The target is a DUF2795 domain-containing protein from a Chloroflexota bacterium, and the sequence used may be just one domain of it. The binder is a 123-residue nanobody (VHH).

Target sequence: MVIHAGKADYRSAFAGLEFPASKIEVVRRSRMQGGIDREVFAVLDSIPNRSYRRMEELEEAVRSVYVARGEPAEELPV

Starting design: QVQLVETGGGLVQAGGSLRLSCVASGGTFRIFSMGWFRQAPGKERDFVAGILMDEGDTYYQDSVKGRFTISRDNAKNTVYLQMNSLKPEDTAVYYCKALARYIYGGGDDFEVWGRGTLVTVSS

Backbone model:
């Protein structure tokens, strides 16, 4: 499995996000941004459906998805 | 220190089944995800299956879809791999991996690997 999205893609996807944020709000805002790698949308669709209190919690969820999909934790874009 | 211990490996004929278990222990920690990898002789370690511990979402390598099932028991910090319709190509050492965090001390997430359990599928 290969990671195509970079740290810049996630910074763009999360730009302007206010906390607390629901999964729905995270997904909606990321899709309003232009030029973001399609991998980001696939990963965000897989995060737990809950409210995220701060950016660290959201990034934690993203990392959990990548690792559960077989990616090594030290190479992640978040 | 968190440790993962795999059990359930062994010798089985092609077409047979095995169930692997992986138990996480050794402290007070939260597990975010767990998964199985395998390494055949002379090959790189390959992803087999993964699971999100909270939501239960699962992911599979294409070659095992429909034959292998990953599941979890959060109360026991355990993940399982039910392997059905086994083929000689499934012969490998199977490793468990977890992404975890210690509850105390404010530490970062970390990966931990088990020592592996050998699965041999004879024709």
């Amino acid at each position: 499995m290969v990671i195509h999205a970079g740290k810049a893609d996630y910074r763009s996807a999360f730009a302007g996000l206010e906390f607390p944020a629901s999964k729905i709000e995270v997904v909606r805002r990321s899709r309003m941004q232009g030029g973001i790698d399609r991998e980001v949308f696939a990963v965000l669709d897989s995060i737990p459906n809950r409210s995220y209190r701060r950016m660290e919690e959201l990034e934690e969820a993203v990392r959990s998805v990548y690792v559960a999909r077989g990616e090594p934790a030290e190479e992640l874009p978040v | 220190q968190v440790q993962l211990v795999e059990t359930g490996g062994g010798l089985v004929q092609a077409g047979g089944s095995l169930r692997l278990s992986c138990v996480a222990s050794g402290g007070t920690f939260r597990i975010f995800s767990m998964g199985w990898f395998r390494q055949a002789p002379g090959k790189e370690r390959d992803f087999v299956a993964g699971i999100l511990m909270d939501e239960g979402d699962t992911y599979y390598q294409d070659s095992v879809k429909g034959r292998f099932t990953i599941s979890r028991d959060n109360a026991k910090n355990t993940v399982y791999l039910q392997m059905n319709s086994l083929k000689p190509e499934d012969t490998a050492v199977y490793y468990c991996k977890a992404l975890a965090r210690y509850i105390y001390g404010g530490g970062d997430d970390f990966e931990v690997w088990g020592r592996g359990t050998l699965v041999t599928v004879s024709s």

The site on the target includes a helical stretch bearing charged E56, E60 and R63, small or hydrophobic S64, V65, V67 and A68, and then R69. A loop from G70 to A73 follows it, and S46 and the loop residues I47, P48 and R50 complete the surface. Residues are numbered sequentially along each chain, not by an antibody scheme. Nothing here is measured in a laboratory: all structures and outcomes are computed predictions. Every edit is to the binder, and each variant is built from and compared with the best design so far.

The modeled complex suggests that Y59M, in CDR2, loosens binding relative to the starting design. The tyrosine rests against target A68 and R69, whereas the methionine variant cannot be placed reliably on the target. A flat, rigid ring probably covers this end of the helix better than a flexible chain.

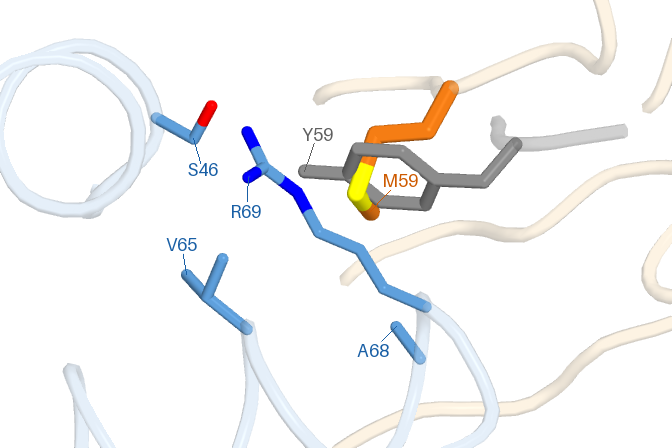
Y59M near target S46, V65, A68 and R69, with the old side chain in gray, the new one in orange and target residues in blue. The close-ups each come from a single predicted structure, whose polar contacts are dashed; some don't hold up in repeat predictions, and the text doesn't count them.

With E111W, in CDR3, affinity is expected to decrease. The glutamate lies against target P72 and A73 and hydrogen-bonds to the A73 backbone; with tryptophan, the binding mode becomes uncertain. An indole cannot accept a hydrogen bond as a carboxylate does, and it may also be too bulky for this loop.

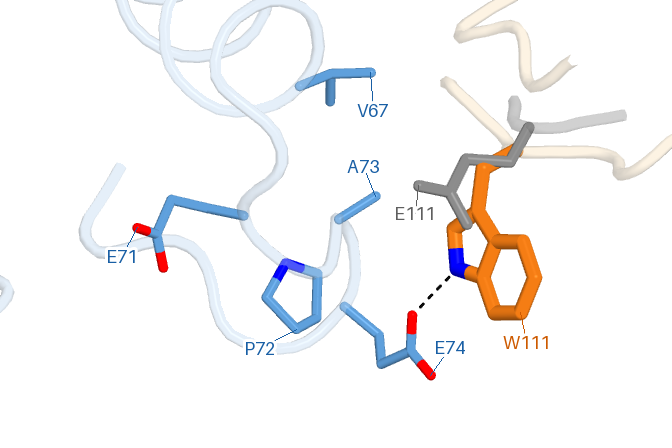
E111W beside target V67 and residues E71 to E74.

The L52Q, Y59V and K97R variant is predicted to engage the target less strongly than the starting design. Originally, binder L52 touches target S64, V65 and A68, Y59 covers the helix end, and K97 hydrogen-bonds to the backbone of target E71. The variant has no dependable placement. A polar glutamine on a largely hydrophobic patch and the missing ring are plausible costs, but the three edits cannot be separated.

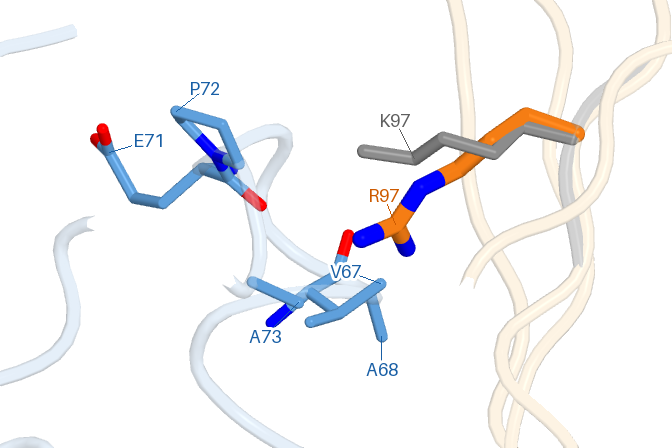
K97R near target V67, E71 and P72, with the variant laid onto the earlier design's pose.

Modeling suggests that G50E, L52S and Y59L together loosen binding. Binder G50 only grazes target A68, which L52 and Y59 also contact. The new contacts are unresolved, but the edits plausibly bring a charge close to that alanine's methyl group while thinning the hydrophobic cover around it.

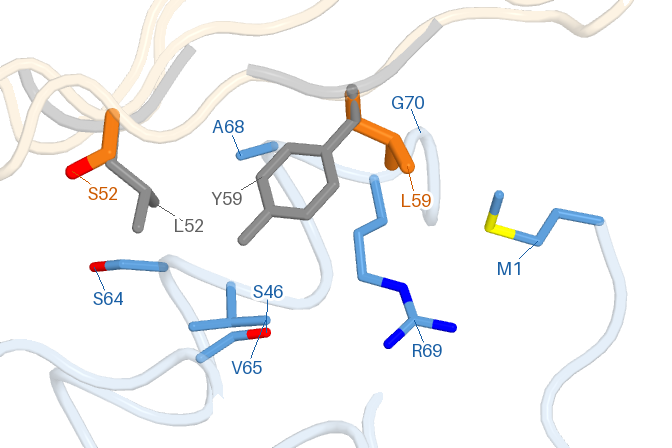
Y59L and L52S near target S64, V65, A68 and R69, with the variant superimposed on the earlier design's pose.

With L99F, D109Y and E111R, predicted affinity falls. In the starting CDR3, L99 leans on target V67, D109 forms a salt bridge with target R63, and E111 holds the backbone of target A73. No convincing arrangement emerges for the variant. Three larger side chains and the loss of two negative charges could upset both fit and electrostatics.

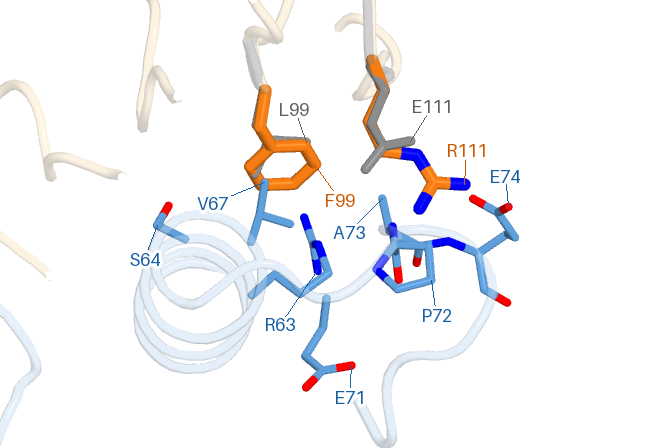
E111R and L99F near target R63, V67, P72 and A73, with the variant laid onto the earlier design's pose.

The L52I, D54E and D109P variant is predicted to engage the target far more strongly than the starting design. I52 narrows the leucine's contacts to target V65. Whereas D54 has no steady partner, the longer E54 reaches target P48 and forms a salt bridge with R50. P109 gives up the salt bridge to target R63 and sits against E60. Elsewhere, binder S33 gains packing and a backbone hydrogen bond with target S64, and Y59 gains a hydrogen bond to target S46. Binder R30 loses its salt bridge with target E60, while R101 is relieved of the nearby like charge of target R63. The interface appears to settle differently, so no single edit can take the credit. All three are carried forward.

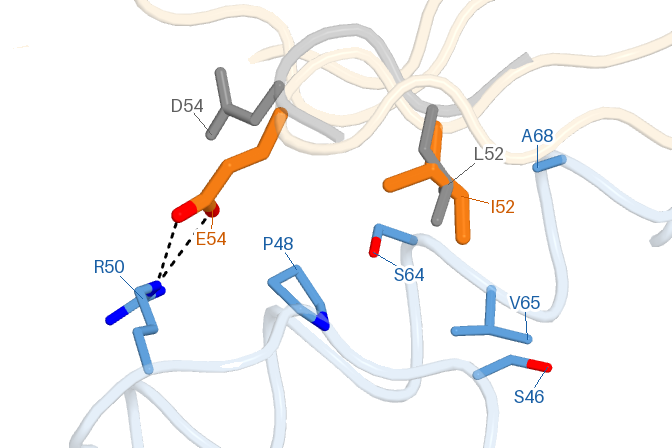
L52I and D54E with target P48, R50, S64, V65 and A68.

The modeled complex suggests that S33A, I52L and E111A greatly loosen binding relative to this new best design. A33 touches target V67 and A68 but lacks the serine's contacts with S64, and L52 spreads across target S46, S64, V65 and A68. A111 hardly reaches target A73, losing the backbone hydrogen bond, although it also escapes the like charge of target E74. A weaker hold on that loop is one possible cause.

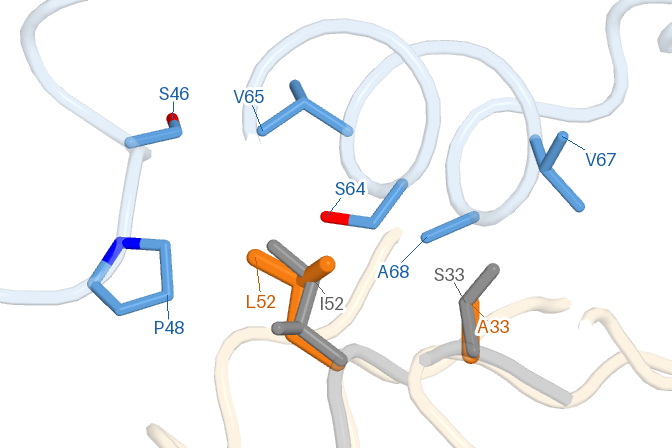
I52L and S33A with target S46, S64, V65, V67 and A68.

With G50F, D57N and Y59W, affinity is expected to drop sharply. Beforehand, binder G50 and D57 just brush target A68 and S46, respectively, and Y59 hydrogen-bonds to S46 while covering A68 and R69. The variant cannot be positioned with confidence. Two large rings may crowd the helix end, and tryptophan lacks the tyrosine's hydroxyl.

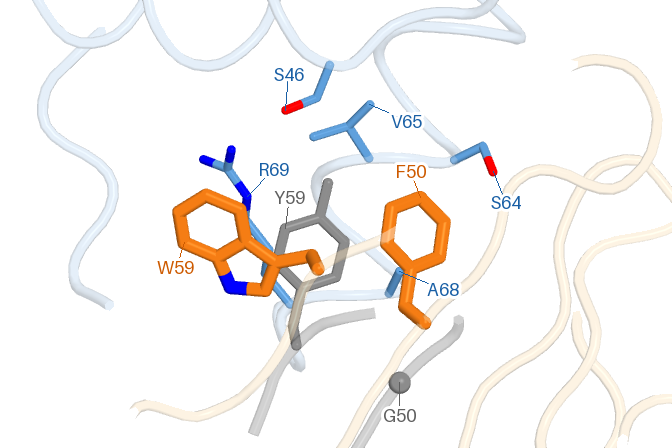
Y59W and G50F near target S46, V65, A68 and R69.

The G50A, E55F and K97E variant is computed to bind far less strongly than the best design so far. Binder E55 lies along target P48 and N49, bonding to the N49 backbone, and K97 bonds to the backbone of target E71. The variant's own contacts are uncertain. Glutamate at 97 cannot donate the lysine's hydrogen bond and may be repelled by the acidic loop, while phenylalanine at 55 offers no polar group.

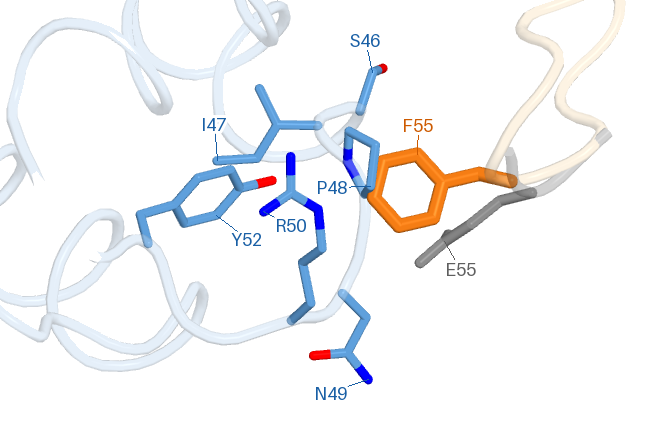
E55F near target P48, N49 and R50, with the variant superimposed on the earlier design's pose.

Modeling suggests that S33G alone, in CDR1, loosens binding substantially. The serine fits against target S64 and A68 and bonds to the S64 backbone, whereas glycine only skims S64 and V67. A new contact between binder F47 and target M1 evidently does not compensate. Lost packing, the lost hydrogen bond or added backbone flexibility could each contribute.

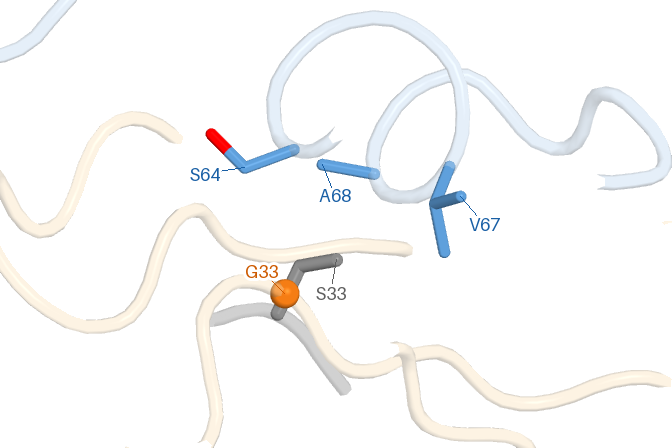
S33G facing target S64, V67 and A68.

With E55N, predicted affinity increases. The asparagine keeps the contact with target P48, but lets go of N49 and hydrogen-bonds to the S46 backbone instead. A shorter, neutral amide that can both donate and accept hydrogen bonds may suit this spot, and it also thins a cluster of acidic residues in CDR2. The edit is carried forward.

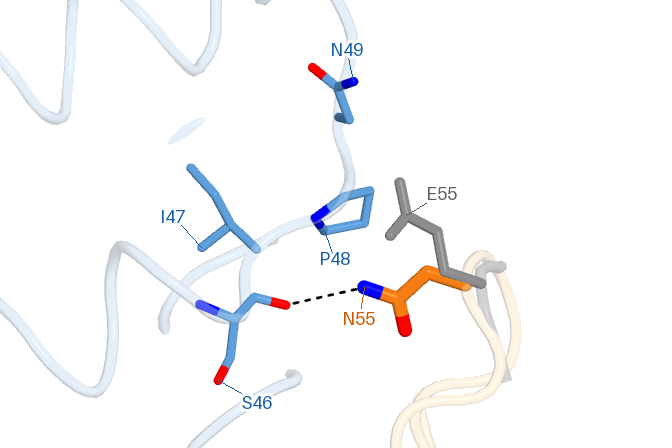
E55N beside target S46, I47, P48 and N49.

The S33I, I51M and N55I variant is predicted to engage the target far less strongly than the updated best design. In that design, S33 nestles among target S64, V67 and A68, I51 scarcely meets A68, and N55 bonds to the target backbone. No reliable complex is obtained after the edits. Isoleucine may be too large at 33, and its side chain cannot hydrogen-bond at 55.

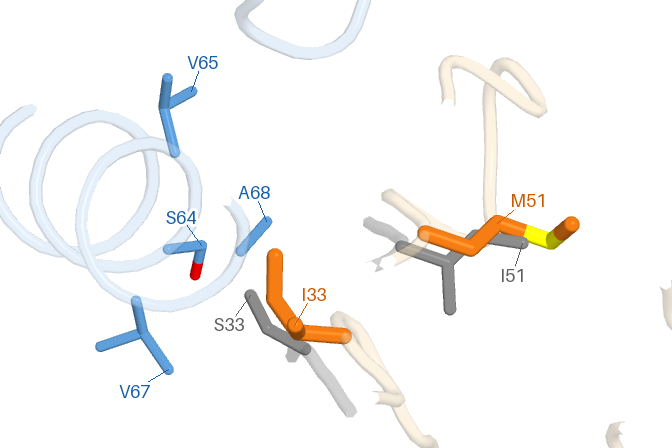
S33I and I51M near target S64, V65, V67 and A68.

The modeled complex suggests that F32L, I51R and E111Y greatly loosen binding. L32 still contacts target E60, and R51 remains at the margin of target A68. Y111 touches target V67 and A73 but loses P72 and the A73 backbone hydrogen bond. Binder R30 also no longer sits near the like charge of target R50. The missing hydrogen bond is the clearest loss, though the other two edits could disturb the nanobody in ways the contacts do not reveal.

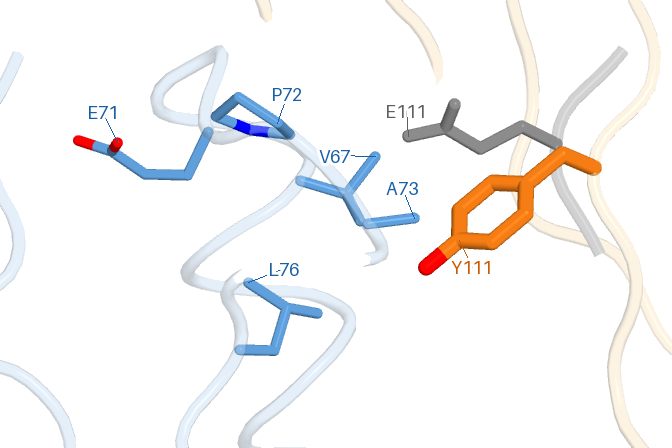
E111Y with target V67, E71, P72, A73 and L76.

With F32N, S33T and Y59K, affinity is expected to fall steeply. The replaced residues span the target helix, from F32 on E60 through S33 on S64 to Y59 on A68 and R69, and the variant's placement is unresolved. Threonine's extra methyl may crowd the helix, and lysine would bring a positive charge near target R69.

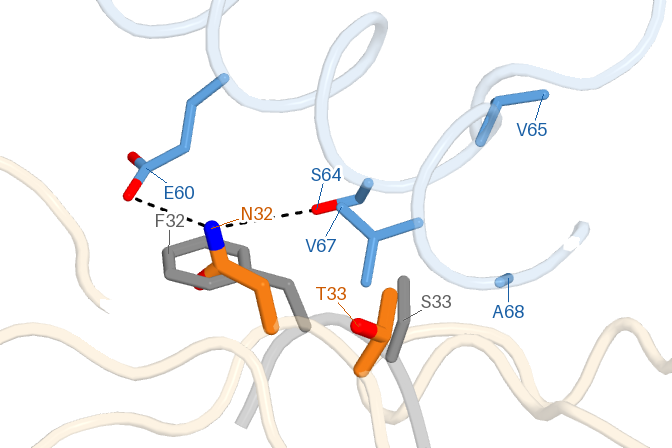
S33T and F32N near target E60, S64, V67 and A68.

The S33G, Y59N and P109V variant is computed to bind less strongly than the best design so far. G33 retains only a faint contact with target S64. N59 stays on target A68 and R69, trading the hydrogen bond to S46 for one to the A68 backbone. V109 touches target R63 as well as E60, and binder D108 gains a salt bridge with R63. These gains may partly offset the glycine, which has a larger predicted cost alone, albeit in an earlier design.

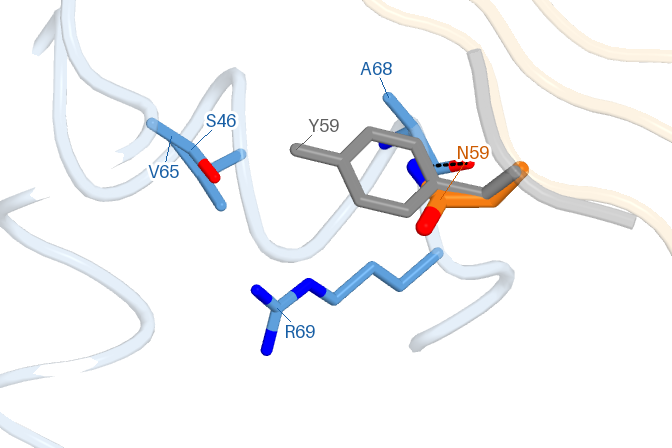
Y59N with target S46, V65, A68 and R69.

Modeling suggests that I103L leaves binding essentially unchanged. Neither side chain makes steady contact with the target, so a conservative swap at this CDR3 position presumably matters little. I103 is retained.

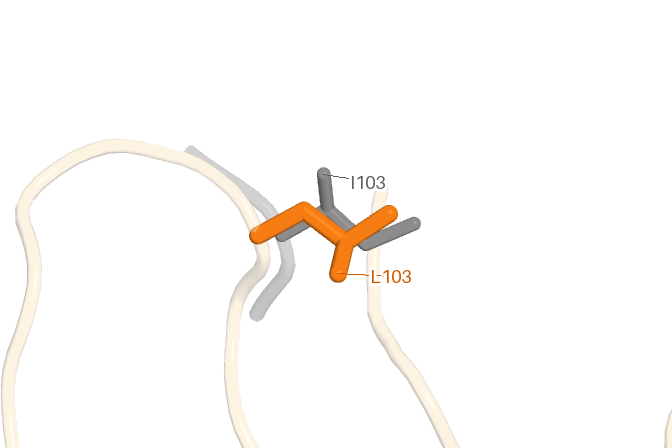
I103L, with no target residue close enough to be drawn.

With R30K, D57E and P109A, predicted affinity decreases sharply. Beforehand, R30 sits near the like charge of target R50, D57 grazes target S46, and P109 rests on target E60. The variant has no trustworthy placement, and these modest contacts do not explain so large an effect. One possibility is that proline's rigidity helps to shape CDR3.

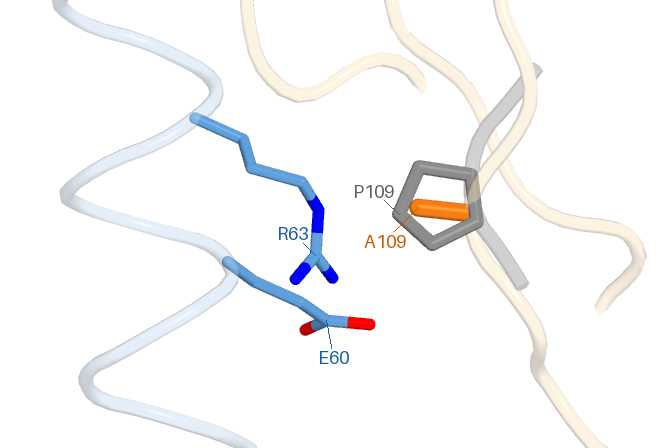
P109A near target E60 and R63.

The S33A, R101K and F110Y variant is predicted to engage the target more strongly than the best design so far. A33 loses the serine's hydrogen bond but still fits against target S64, V67 and A68. K101 forms salt bridges with both target E56 and E60, where arginine reaches only E60, and position 110 has no steady target contact before or after. The extra salt bridge is a plausible source of the gain, although no variant isolates it. Alanine's presence here suggests that filling the space at 33 matters more than hydrogen bonding. All three edits are kept.

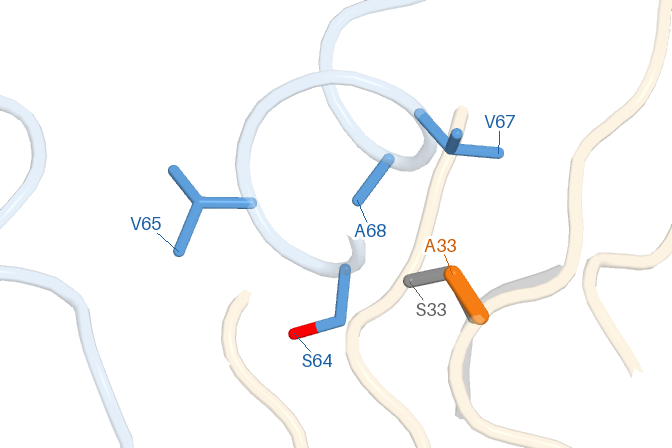
S33A facing target S64, V65, V67 and A68.

This variant is the best design overall, differing from the start by S33A, L52I, D54E, E55N, R101K, D109P and F110Y. Its interface is modeled with confidence, and its predicted binding is far stronger than that of the starting design.

Final design: QVQLVETGGGLVQAGGSLRLSCVASGGTFRIFAMGWFRQAPGKERDFVAGIIMENGDTYYQDSVKGRFTISRDNAKNTVYLQMNSLKPEDTAVYYCKALAKYIYGGGDPYEVWGRGTLVTVSS

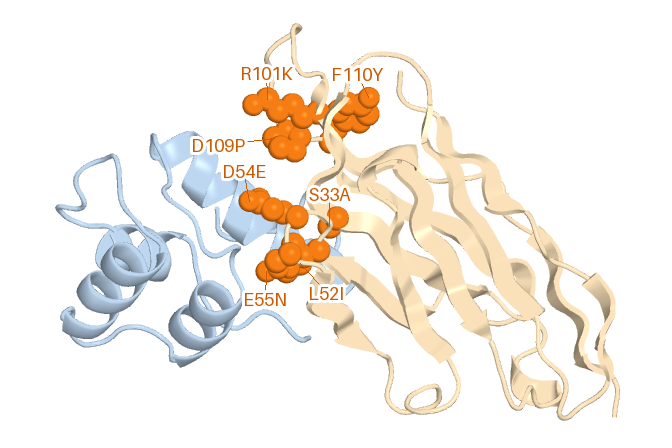
The whole final complex, with the target in pale blue, the binder in pale orange and side chains that differ from the start as orange spheres.

Against this target, the predictions favor a close, mostly hydrophobic fit over S64 to G70. The binder supplies it with a small side chain at 33 (alanine or serine), aliphatic I52 and L99, and a tyrosine at 59 that also bonds to target S46. Framework F37 and F47 contact the same region, although no edit tests them.

Around that center, the favored designs offer complementary charges and partners for the target's backbone. Binder E54 pairs with target R50, and K101 with target E56 and E60, beside a proline at 109. Binder N55, K97 and E111 hydrogen-bond to the backbone at target S46, E71 and A73, respectively.

Single edits argue against glycine at 33, methionine at 59 and tryptophan at 111, and favor asparagine over glutamate at 55. With less certainty, since the edits come in groups, the predictions also favor keeping glycine at 50 and avoiding branched side chains at 33, polar ones at 52, and replacements for Y59, K97 or E111.